The site on the DUF2249 domain-containing protein poses a problem of mixed chemistry. The target's nonpolar P22, F25, P47 and L48 lie among polar H21 and Q51 and charged R18, R20, E55 and R56, so a binder has to cover greasy surface without stranding groups that need water or a hydrogen-bond partner.

Target sequence: MTQSASTIQLDLRVLAPRERHPLIFSAFGELGIGQSLELINDHDPRPLQSQFQVERPGQFSWDYLERGPGTWRVAITKVASAASAGHCCGGCGGGA

Starting minibinder, 63 residues: SDRFIDRLVDRLPSFYSERTKRRIRRFVRRRAGRSRRRIRRLVERVYDNILWDDEIYNLIFGQ

Predicted structure:
Amino acid sequence: MTQSASTIQLDLRVLAPRERHPLIFSAFGELGIGQSLELINDHDPRPLQSQFQVERPGQFSWDYLERGPGTWRVAITKVASAASAGHCCGGCGGGA
Amino acid sequence: SDRFIDRLVDRLPSFYSERTKRRIRRFVRRRAGRSRRRIRRLVERVYDNILWDDEIYNLIFGQ
Repeated sequence: MTQSASTIQLDLRVLAPRERHPLIFSAFGELGIGQSLELINDHDPRPLQSQFQVERPGQFSWDYLERGPGTWRVAITKVASAASAGHCCGGCGGGA
Repeated sequence: SDRFIDRLVDRLPSFYSERTKRRIRRFVRRRAGRSRRRIRRLVERVYDNILWDDEIYNLIFGQ
């Protein structure tokens, strides 16, 4: 089974800062578990990383694909939240 | 005024948690004085830059 899911790519370098907010958050919202949003930027988007950690803790992973100096690529992957899981696979399959 | 700041910050996208909005209110309150126009401009500047500008982010969260 391929673990890699489809990737949405956003090139932030061609967007005004205000346009970036809705596109990033909408694209992340559309991701399924294991799917990734790839961002391409002209500098390290550290504040965005920090904001994802504040606003979506435990719901994403952050991976640098390219670390500048002129081009920065980051993959933000949606991951399953342990808090929502319910963990019913052992109980659900049961001998009921 | 504090109420005007609260209204502007509360209208920021719901993506931002209450913790984040509280930090933004504090930042704006310290810097904007009483002018509604300066308050609005500062809130907009924060919104445009908090995700992209390390200096703005650190001024809000680095305290």

All structures and binding effects here are computed predictions, and none has been measured at the bench.

At the start, the binder's F15, Y16, S17 and T20 engage the target around H21, F25, Q51 and E55. Binder L51 and W52 meet target L48, and the binder's fourth helix rests against target P47.

## Candidate 1: F15W/L51M

F15W/L51M, in two binder loops, is expected to hurt binding relative to the start. F15 lay against target F25, E55 and R56, and L51 against target H21, F25, L48 and Q51, but the candidate has no reliable placement. Both replacements remain hydrophobic, suggesting that shape matters at one or both positions. The start remains the working design.

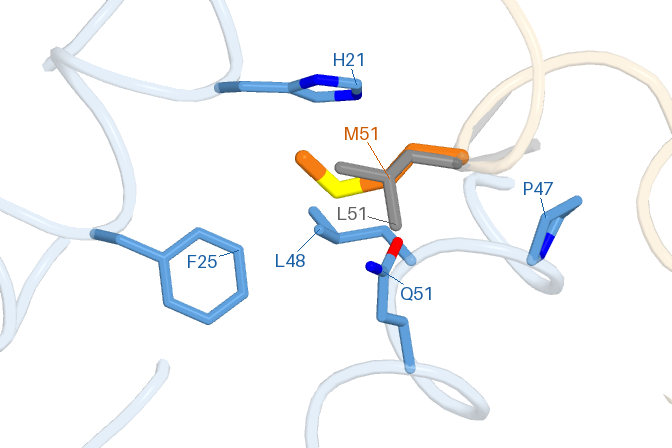
L51M is shown with target H21, F25, P47, L48 and Q51, with the old side chain gray, the new one orange and target residues blue. These views use one predicted model apiece and draw its polar contacts as dashes; the text follows the consensus of the predictions, so the two can differ.

## Candidate 2: S17E/D54P

The expected effect of S17E/D54P is to hurt binding, and the pair is dropped. Loop residue S17 hydrogen-bonded to target E55, while D54 in helix 4 touched target P47. The new arrangement is uncertain. Glutamate might repel E55, but its effect cannot be separated from the proline's.

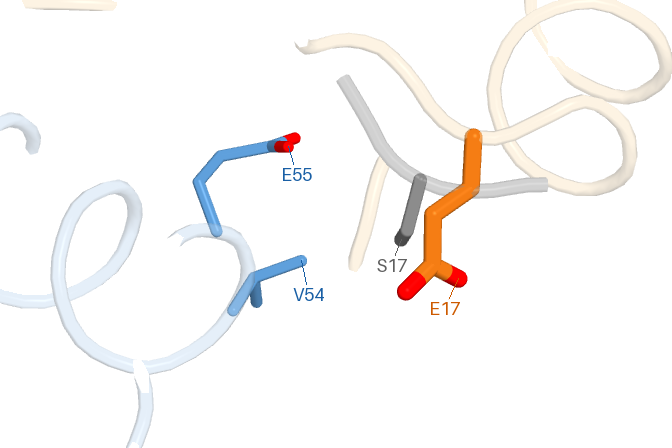
S17E appears beside target V54 and E55.

## Candidate 3: L51E

On its own, L51E is expected to hurt, so leucine stays. Besides its side-chain packing, L51 shared a backbone hydrogen bond with target L48, and the glutamate version finds no dependable fit. Burying a charge near target F25 and L48 is a plausible cost.

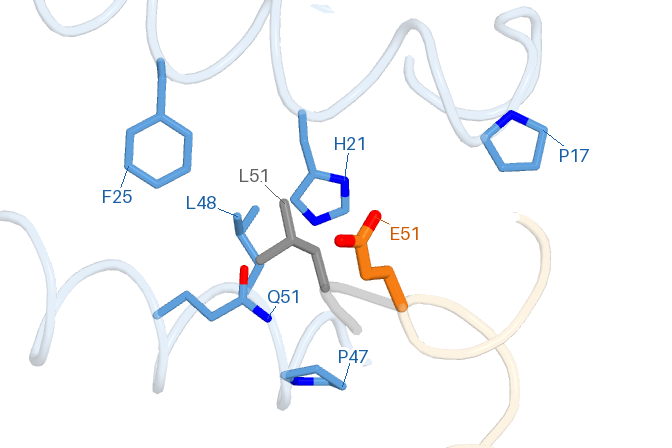
L51E is drawn among target P17, H21, F25, P47, L48 and Q51.

## Candidate 4: I50M/Y57W

Together, I50M/Y57W is expected to help. In helix 4, W57 keeps the tyrosine's contacts with target P47 and S50 and adds a hydrogen bond to target Q51. Loop residue M50 grazes P47, as isoleucine did, and also Q51. An indole offers both a broad face and an NH donor, which may explain the gain, though neither replacement is isolated. Both enter the working design.

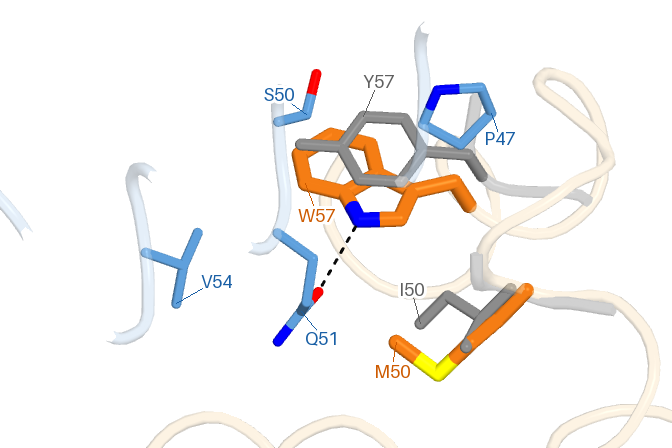
Y57W and I50M are shown with target P47, S50, Q51 and V54.

## Candidate 5: F15D/Y16F/W57I

F15D/Y16F/W57I is expected to hurt greatly and is discarded. In the working design, F15 covers target H21, P22 and F25, while Y16 and W57 both meet target Q51. The candidate cannot be placed with confidence, perhaps because two interface rings and the indole's hydrogen bond disappear at once.

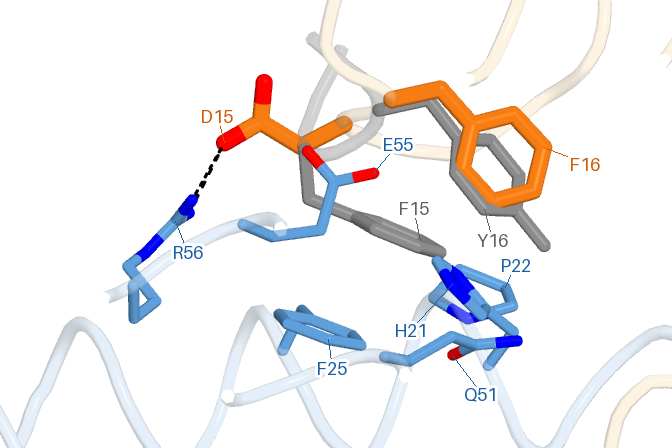
F15D and Y16F appear with target H21, P22, F25, Q51, E55 and R56.

## Candidate 6: L12Y/D53N

The loop replacements L12Y/D53N are expected to hurt badly, and neither is kept. Binder L12 had no lasting target contact and D53 only brushed target P47. Those contacts do not explain why the candidate lacks a reliable bound structure.

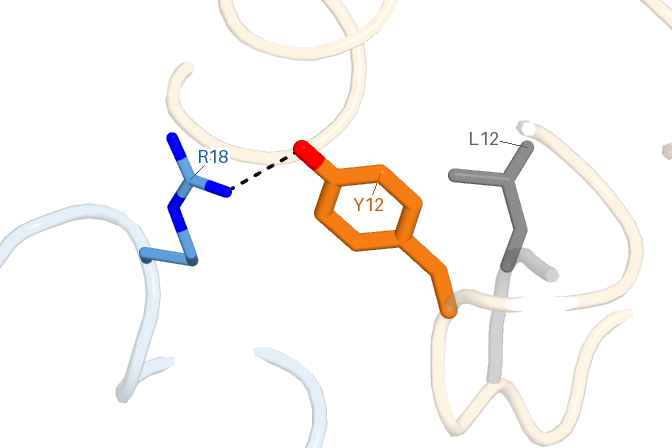
Binder L12Y is drawn with target R18.

## Candidate 7: L12F

Binder L12F is expected to help and joins the working design. Neither residue steadily touches the target, but the neighbours shift: P13 gains target F25, and F15 trades target H21 for target F52 and E55. The ring may act indirectly by reshaping the loop. Tyrosine's hydroxyl could account for the contrast with candidate 6, but so could D53N.

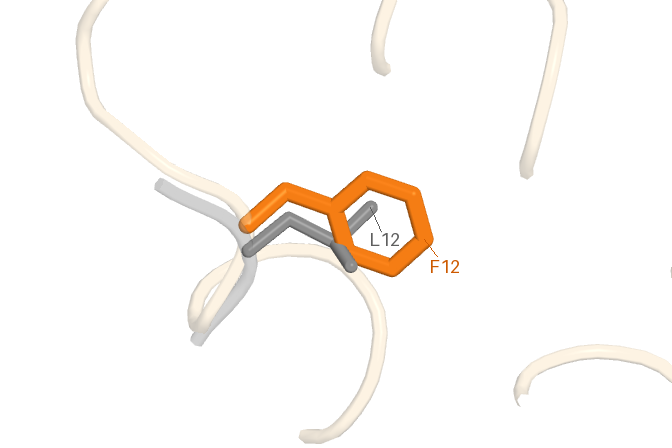
Binder L12F is shown with no target residue near enough to draw.

## Candidate 8: P13F/F15D/W57I

Combining P13F/F15D/W57I is expected to hurt severely, so the working design stands. P13 and F15 both lay on target F25, and W57 held target P47, S50 and Q51. No trustworthy complex emerges. F15D and W57I recur from candidate 5, which casts suspicion on them without singling out either.

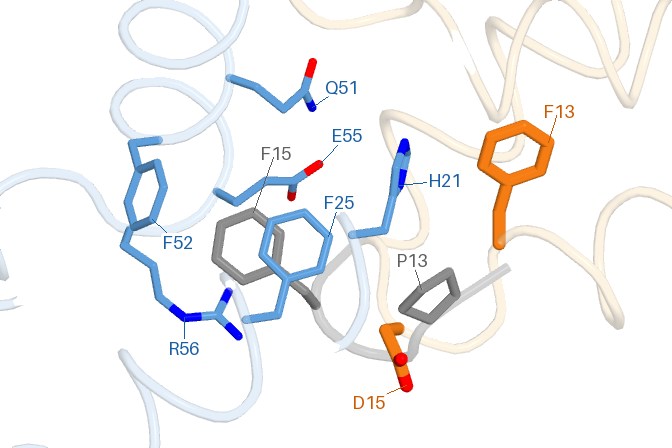
F15D and P13F, laid onto the earlier design's pose, appear with target H21, F25, Q51, F52, E55 and R56.

## Candidate 9: W52M

The loop replacement W52M is expected to hurt and is set aside. Tryptophan spanned the target's L12, R20, I24, P45 and L48. Methionine retains only L12 of these and adds a backbone hydrogen bond to target H43, apparently too little to repay the lost packing.

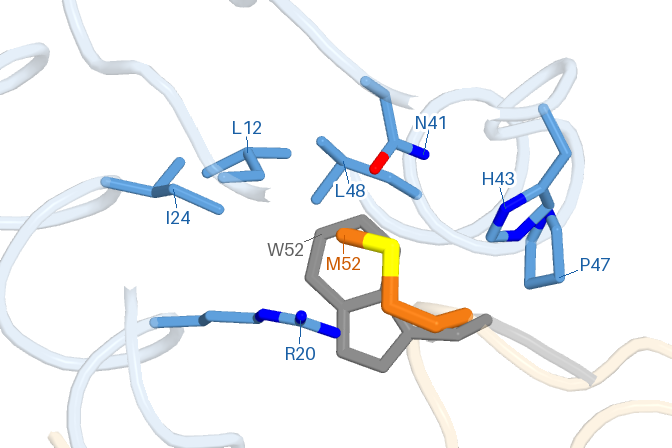
W52M is shown among target L12, R20, I24, N41, H43, P47 and L48.

## Candidate 10: F15D/L51D/W57Y

F15D/L51D/W57Y is expected to hurt by a wide margin and goes no further. F15 and L51 both touched target F25, and W57 bonded to target Q51, whereas the candidate's placement is unresolved. Two carboxylates probably suit the nonpolar patch poorly, in line with L51E, although the return to tyrosine may contribute.

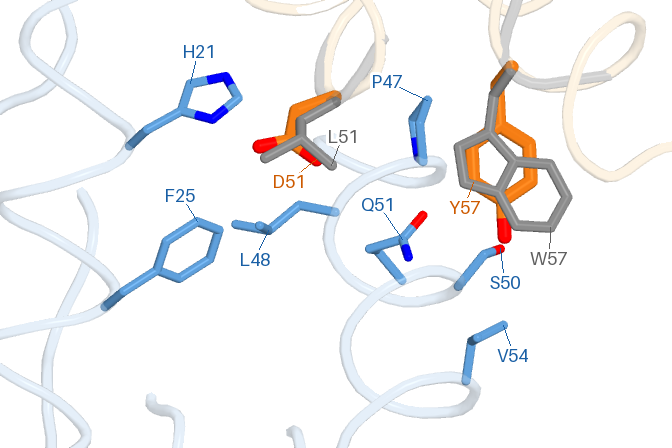
L51D and W57Y, laid onto the earlier design's pose, appear with target H21, F25, P47, L48, S50, Q51 and V54.

## Candidate 11: F15I/D48M

As a pair, F15I/D48M is expected to hurt greatly and is rejected. I15 keeps target F25 but loses target F52, E55 and R56, and binder P13 and Y16 also leave F25. In helix 3, M48 keeps target P17 and adds target R18. The losses suggest that isoleucine cannot stand in for the ring, though removing a negative charge near R18 may also matter.

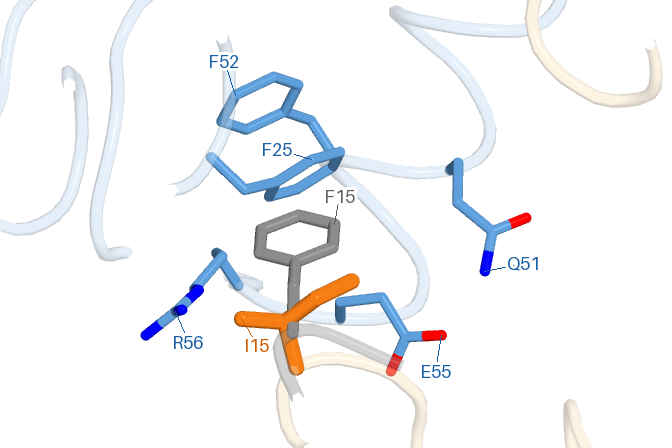
F15I is drawn with target F25, Q51, F52, E55 and R56.

## Candidate 12: I56L/G62N

I56L/G62N is expected to help, and both replacements pass into the working design. Neither position 56 in helix 4 nor position 62 in the tail steadily contacts the target before or after, so the contacts leave this gain unexplained.

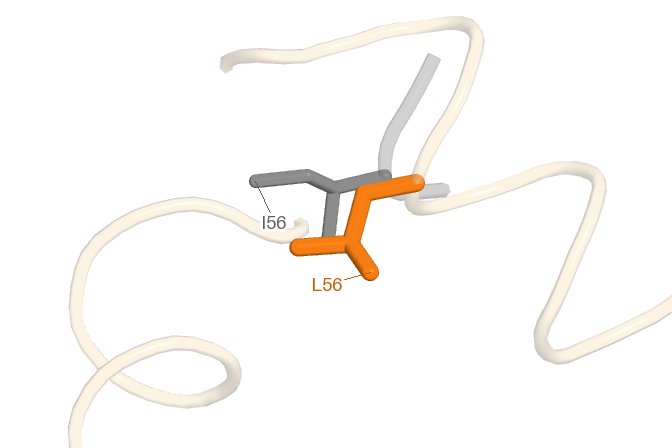
I56L is shown with no target residue within drawing range.

## Candidate 13: P13Y

The single replacement P13Y is expected to hurt badly, and proline stays. P13 touched target F25, but tyrosine has no stable partner. Binder F15 also moves from target F25, F52 and E55 to target H21 and P22, while Y16 picks up E55. Proline's restricted backbone may help hold this loop against F25.

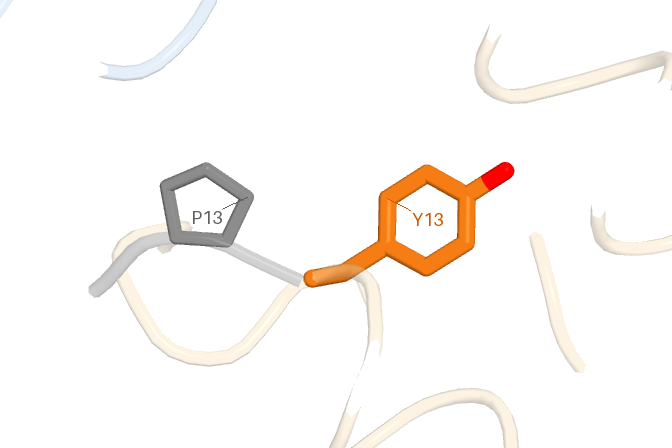
P13Y is shown with the old binder laid onto the new pose and no target residue close enough to draw.

## Candidate 14: F15L/M50Y/L51P

F15L/M50Y/L51P is expected to hurt severely and is not adopted. F15 and L51 were well engaged around target F25, while M50 only skimmed target P47 and Q51. The new binding geometry is uncertain. Proline lacks a backbone NH and could disturb the backbone bond to target L48, but any of the three might be responsible.

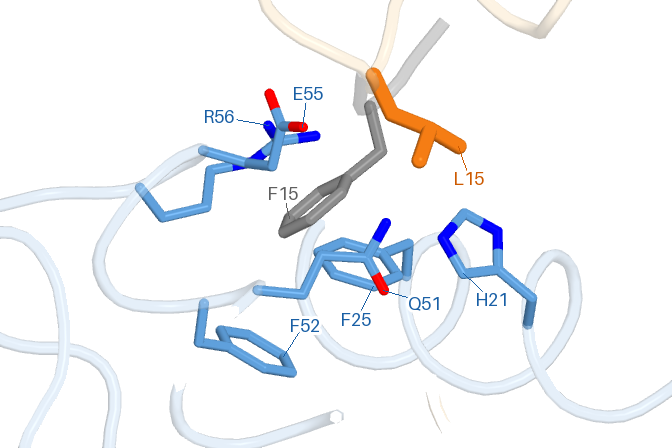
F15L appears with target H21, F25, Q51, F52, E55 and R56.

## Candidate 15: R23L/W52E/D54P

The combination R23L/W52E/D54P is expected to help and becomes the working design. E52 exchanges tryptophan's broad packing for a salt bridge to target R20, plus a hydrogen bond and packing with target H21. P54 keeps target P47, and position 23 in helix 2 still has no steady target contact. Binder P13 moves from target F25 to P22, and F15 trades target F52 and E55 for H21 and P22.

Glutamate may supply the polar compensation that methionine could not, although no replacement is isolated. Proline's acceptance here also hints that S17E was the trouble in candidate 2.

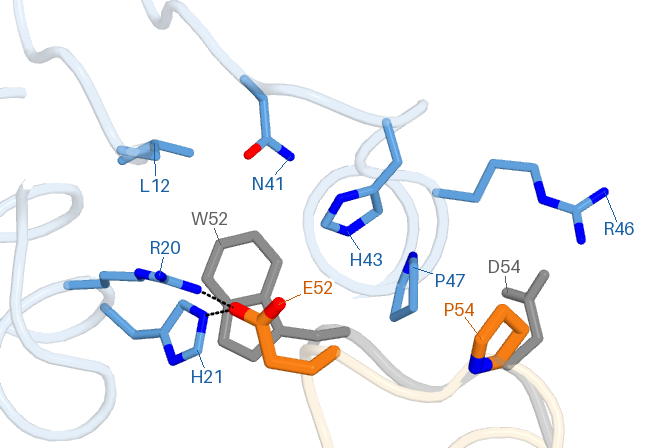
W52E and D54P are drawn with target L12, R20, H21, N41, H43, R46 and P47.

## Candidate 16: F15V/L51V

F15V/L51V is expected to hurt greatly, leaving the working design unchanged. F15 covered target H21, P22 and F25, and L51 met target H21 and Q51. The candidate has no convincing placement, possibly because short, branched valines cannot reach those surfaces.

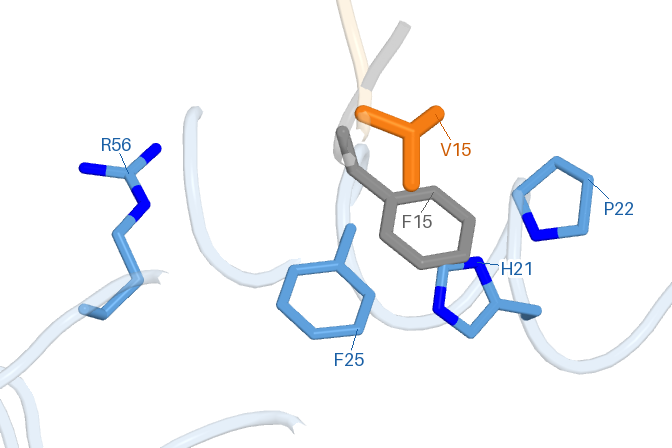
F15V is shown with target H21, P22, F25 and R56.

## What the predictions favor

The best design is candidate 15, which carries L12F/R23L/I50M/W52E/D54P/I56L/Y57W/G62N. It is predicted to bind far better than the start, with a confidently modelled interface.

Final sequence: SDRFIDRLVDRFPSFYSERTKRLIRRFVRRRAGRSRRRIRRLVERVYDNMLEDPELWNLIFNQ

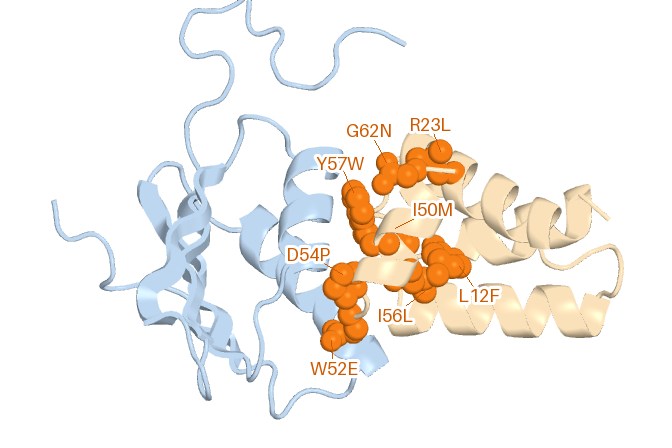
The whole final complex shows the target in pale blue, the binder in pale orange and side chains that differ from the start as orange spheres.

The predictions favor phenylalanine at binder position 15 over target H21, P22 and F25, supported by proline at 13 and phenylalanine at 12. They favor leucine at 51 against target H21 and Q51. Tryptophan at 57, introduced alongside M50, covers target P47 and S50 and bonds to Q51.

Polar partners surround this packing: binder S17 and T20 bond to target E55, and binder D48 and E52 pair with target R18 and R20, respectively. Position 52 appears to accept either broad aromatic packing or, in the company of L23 and P54, a matched charge.

The predictions argue against glutamate at 51, tyrosine at 13 and methionine at 52, each tested alone. Every candidate that replaces F15 is also expected to hurt, though always with other replacements present. Overall, they favor keeping well-fitted nonpolar side chains at 15 and 51 and placing acidic ones where the target's arginines can meet them.